Substitutions in a minibinder against a DUF952 domain-containing protein

Target, a DUF952 domain-containing protein from Sordariomycetidae: MTSPRPEFIYKITEDEPPSPIPEVYPPSELDQKDGFVHLSTATQIPKTASLFFTQTKKIYLLKLRVSALDPSKIKWDEVPGTNGGCPHLYGVFGRDQVVSVIGVKRGEGEGWEGVLLRECEGWLV

Starting binder, 65 residues: MRRDASKYSSRETILAAAAAYDEYRANPGDYGSKEEALEAFLARVRNFPPSFVRKFRAALSRLLQ

The target site includes a hydrophobic helical patch at L51 and F52, histidines H38 and H88, a loop from E78 to T82, and the charged residues D34, K47 and D77. The binder meets it mainly through its N-terminal loop and first helix. All structures and binding outcomes here are computed predictions, not measurements. Each design modifies the best design so far and is compared with it; substitutions carry forward only where stated.

1. Binder R11, in helix 1, rests against target H38 and F52. What is R11Y likely to do to binding? Prediction: Likely diminish it. The binder can no longer be placed reliably. A rigid, neutral ring may suit this spot less than flexible, charged arginine.

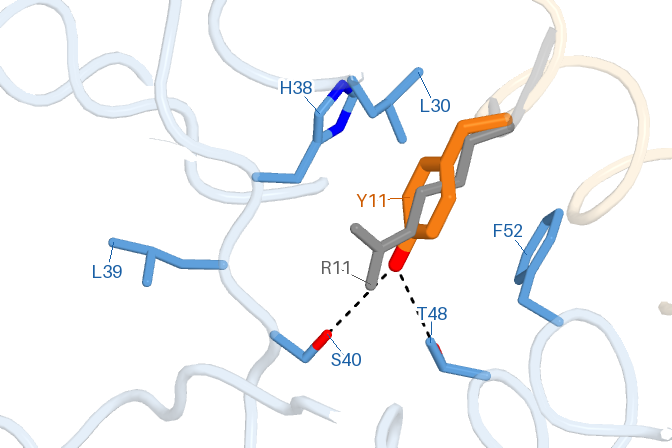
R11Y, with the old side chain gray, the new one orange, and target residues including L30, H38 and F52 blue. Each close-up shows one of several predicted models, with close polar atoms joined by dashes; the description keeps to bonds found in a majority of the models.

2. Binder Y8 hydrogen-bonds to the backbone of target E78, binder D22 forms a salt bridge with target K47, and binder F48 lies against target E78 and P80. Would Y8S/D22P/F48L hurt binding? Prediction: Yes, it is predicted to hurt badly. No clear binding mode emerges. Proline could distort helix 1 as well as remove the charge, but its share of the loss is unknown.

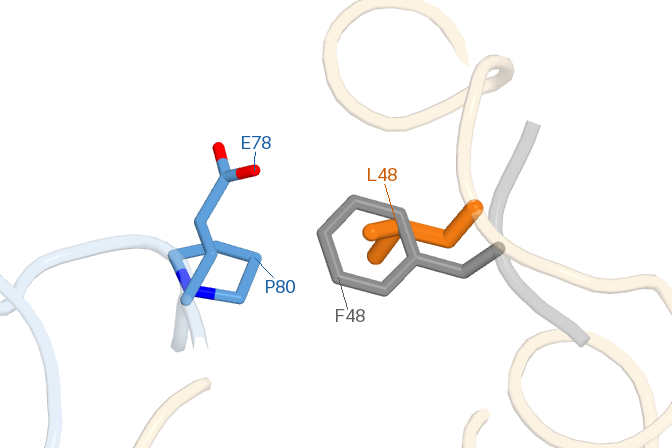
F48L near target E78 and P80, with the variant overlaid on the earlier pose.

3. Binder A16 and F52 both touch target P80, while binder R2 has no lasting contact. What is R2E/A16Y/F52A expected to do? Prediction: It weakens modelled binding. The arrangement becomes uncertain; adding bulk at one position and removing it at another may spoil the fit around that proline.

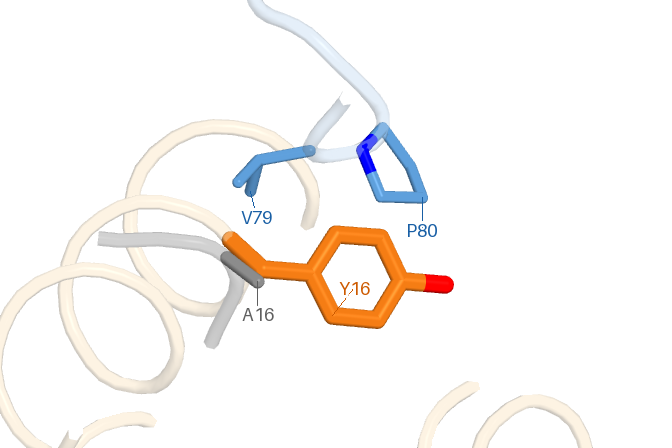
A16Y beside target V79 and P80.

4. Binder A16 and A19 sit against target P80 and G81, respectively, and binder R2 lacks a regular partner. How is R2W/A16F/A19L likely to affect binding? Prediction: It likely diminishes it. There is no dependable model of the complex. Either enlarged helix residue might crowd the target loop, but neither is tested alone.

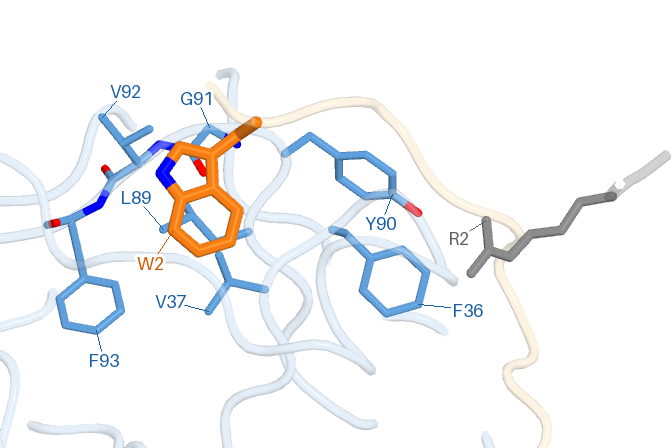
R2W overlaid on the earlier pose, with target residues including F36, Y90 and F93.

5. Binder A5 makes no consistent contact, S6 grazes target D34 and F36, and binder A16 meets target P80. Would A5H/S6W/A16F hurt how the binder sticks? Prediction: Yes, it should hurt. Its placement is unresolved. Every design with an aromatic at binder position 16 has lost ground, which suggests limited room there, though other substitutions always came along.

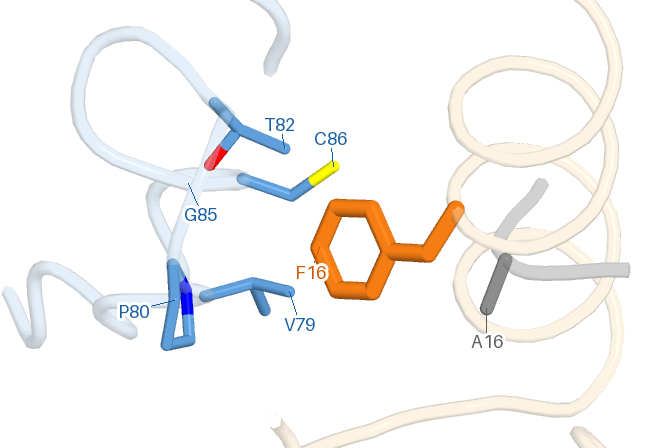
A16F with target V79, P80, T82, G85 and C86.

6. Binder D22, in helix 1, pairs with target K47. What does D22N do to computed binding? Prediction: It weakens it. No trustworthy pose remains. Asparagine is about the size of aspartate but neutral, so the negative charge probably matters.

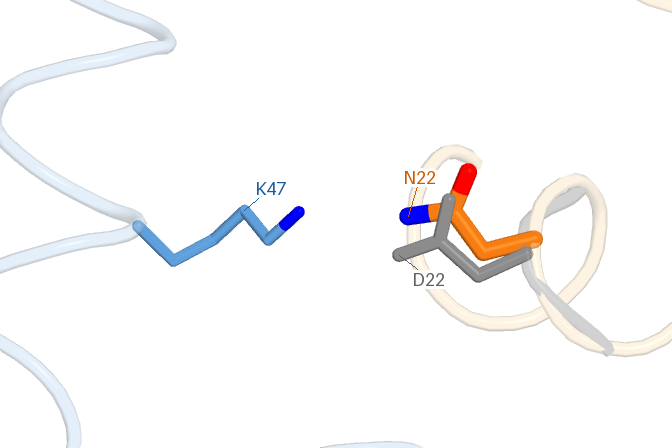
D22N beside target K47.

7. Binder Y8, F48 and F52 together engage target E78 and P80. What is Y8H/F48N/F52I likely to do to binding? Prediction: Likely reduce it. The docking is uncertain. These smaller side chains may cover the target loop less well, and histidine may not reach its backbone.

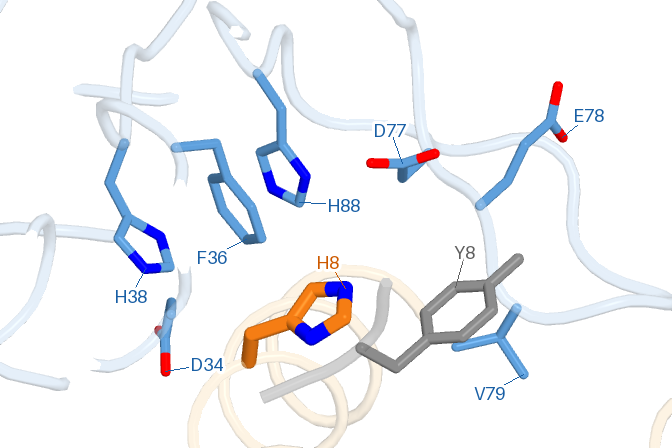
Y8H among target residues including F36, E78 and H88.

8. Binder K7 pairs with target D77, binder E12 hydrogen-bonds to target H38 and H88, and binder F48 covers target E78 and P80. Would K7E/E12A/F48E harm binding? Prediction: Yes, harm is expected. The binder finds no convincing position. Alanine cannot keep the histidine hydrogen bonds, and the new glutamates may be repelled by target D77 and E78.

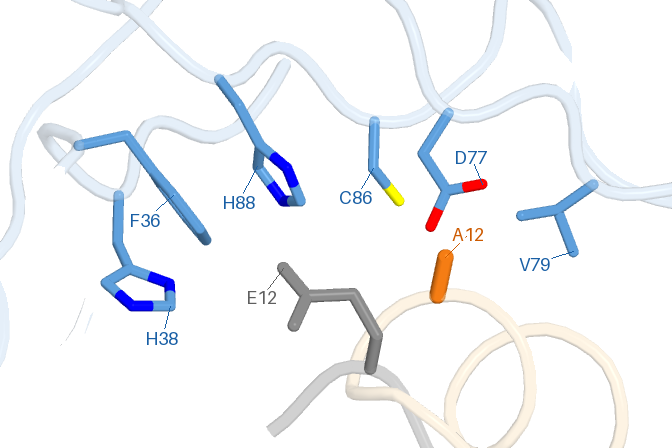
E12A near target residues including H38, V79 and H88.

9. Binder E12 contacts target H38, V79 and H88, while binder D22 and F52 meet target K47 and P80, respectively. What should E12T/D22Y/F52W do? Prediction: It greatly weakens modelled binding. The complex is poorly defined. Losing both acidic anchors of helix 1 is a plausible cause, though the bulky tryptophan could contribute.

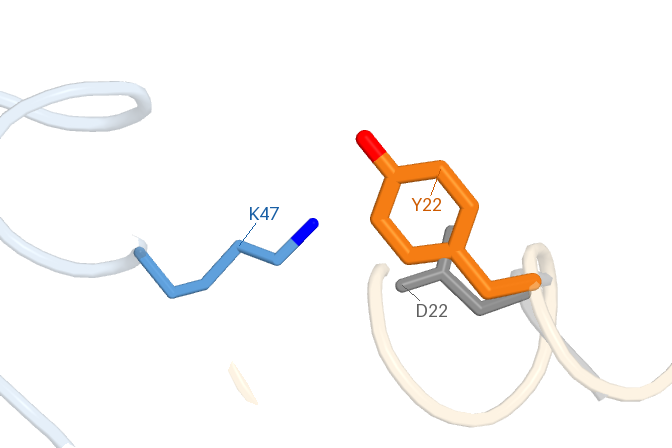
D22Y near target K47, with the variant superimposed on the earlier pose.

10. Binder L42, in helix 2, has no persistent target contact. What is L42V likely to do to binding? Prediction: Likely nothing. Valine does not engage the target either, so the shorter hydrophobic side chain seems tolerated. The starting binder remains the best design so far.

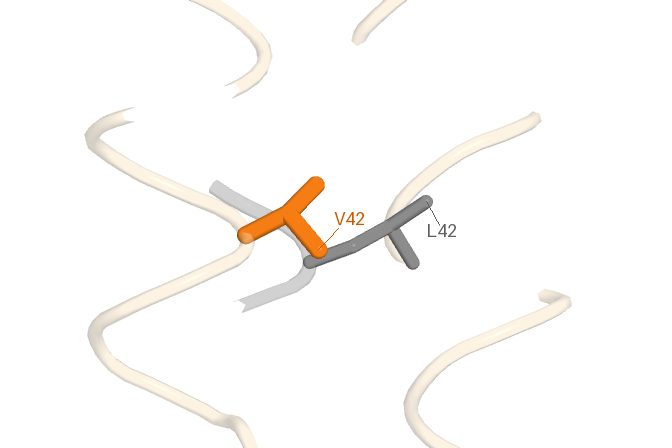
L42V, with no target residue near enough to draw.

11. Binder K7, in the N-terminal loop, lies against target D77 and forms a salt bridge with it. Would K7A hurt binding? Prediction: No, it should actually help. Alanine still touches target D77 but has no charge to pair with it. The salt bridge appears dispensable here, although the contacts do not explain the gain. K7A carries forward.

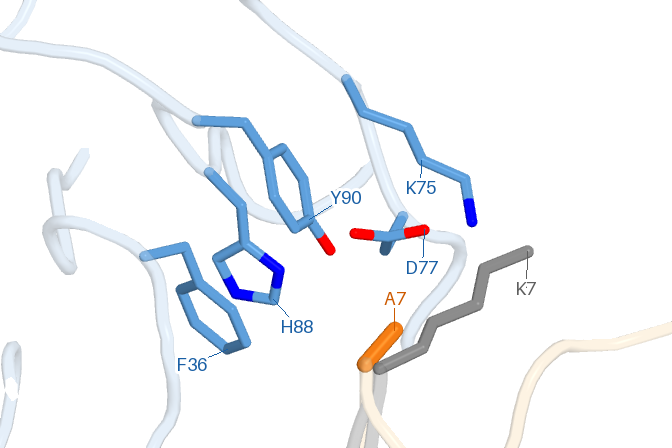
K7A with target F36, K75, D77, H88 and Y90.

12. Binder R11 now nestles against target L30, H38 and F52, while binder K55 and L63, in helix 3, lack stable contacts. What does R11W/K55R/L63R do to computed binding? Prediction: It weakens it. Tryptophan keeps arginine's partners and adds target T48 and F53. Binder R55 stays unengaged, and R63 brushes target L51. The cost might come from the lost charge at position 11 or the new charge beside a hydrophobic patch.

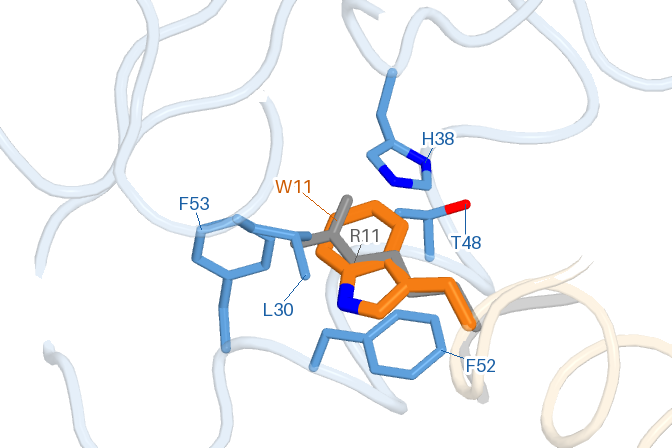
R11W among target L30, H38, T48, F52 and F53.

13. Binder S9, just before helix 1, hydrogen-bonds to target D34. What is S9F likely to do to binding? Prediction: Likely diminish it sharply. No reliable binding geometry results. Phenylalanine lacks the hydroxyl for that bond and is probably too large for this polar spot.

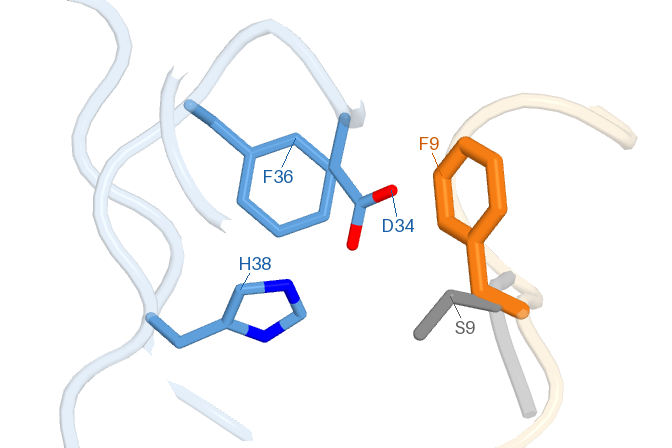
S9F near target D34, F36 and H38.

14. In the best design so far, binder R3 forms a salt bridge with target E78, while binder A7 and A19 touch target D77 and G81, respectively. Would R3K/A7K/A19L hurt binding? Prediction: No, it should help a great deal. Binder K3 keeps the salt bridge and also packs against target E78, binder K7 restores the bridge to target D77, and binder L19 spans target G81 and T82. Elsewhere, binder R11 gains target F53, and binder L15 loses target F52. Fuller packing along the target loop may explain the gain, but no single substitution can be credited. A19L also appeared in design 4, so its companions may have caused that loss. All three substitutions carry forward, undoing K7A.

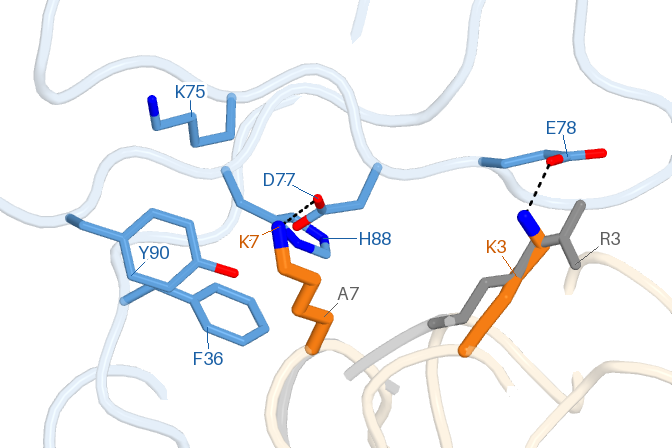
A7K and R3K with target residues including D77 and E78.

15. Binder R11 now contacts target L30, H38, F52 and F53. What is R11W alone expected to do? Prediction: It greatly weakens modelled binding. Tryptophan retains those neighbours and adds target T48, while binder K3 stops packing against target E78. Together with R11Y, this suggests that arginine's charge or flexibility matters more than aromatic surface.

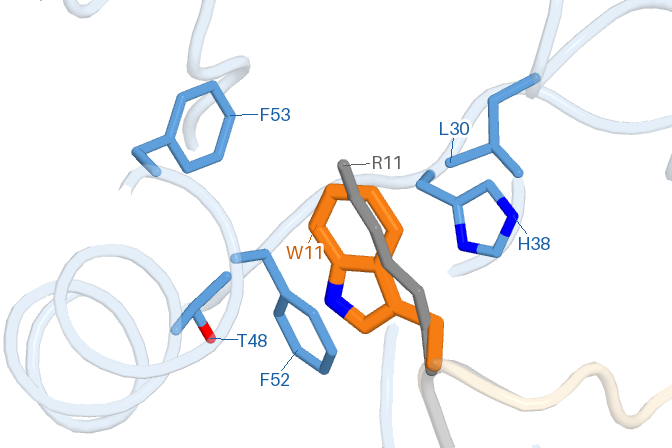
R11W beside target L30, H38, T48, F52 and F53.

16. Binder M1, at the N-terminus, makes no sustained target contact. What is M1Q likely to do to binding? Prediction: Likely diminish it. Glutamine finds no partner either, but binder K3 loses its packing against target E78. A shift in the terminal loop is possible, though direct contacts do not account for the result.

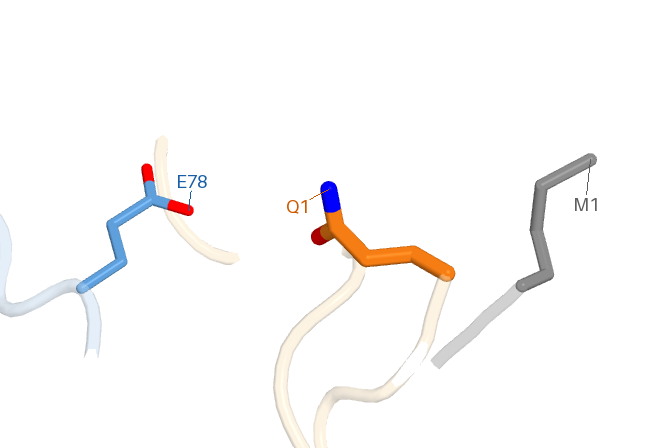
M1Q and target E78, with the old binder overlaid on the new pose.

The best design overall is design 14, which differs from the start by R3K/A19L and is predicted to bind far better: MRKDASKYSSRETILAAALAYDEYRANPGDYGSKEEALEAFLARVRNFPPSFVRKFRAALSRLLQ

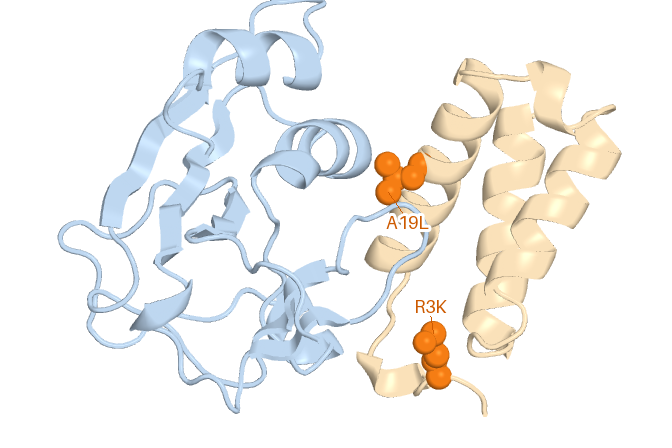
The final complex, with the target pale blue, the binder pale orange, and side chains that differ from the start as orange spheres.

The predictions favor a binder that keeps its polar anchors. Single substitutions support a small hydrogen-bonding serine at position 9 for target D34, arginine at 11 against target L30, H38, F52 and F53, and an acid at 22 for target K47. Binder E12, facing the target histidines, and binder Y8, reaching the backbone of target E78, also look worth keeping, though they change only in combinations.

Along the target loop, the favored binder surrounds target P80 with a small A16 and hydrophobic V45, F48 and F52. Binder K3 and L19, supported only as part of a group, meet target E78 and target G81 and T82, respectively. Position 7 can hold lysine or alanine beside target D77. Binder I14, L15 and A18 give the target L51 and F52 patch nonpolar cover, but are untested.

The predictions disfavor aromatics at binder positions 9 and 11, and probably at 16, as well as neutralizing binder D22 or stripping the aromatics around target P80. Touching more of the target does not guarantee better predicted binding, and even a residue without a lasting contact, such as binder M1, can matter.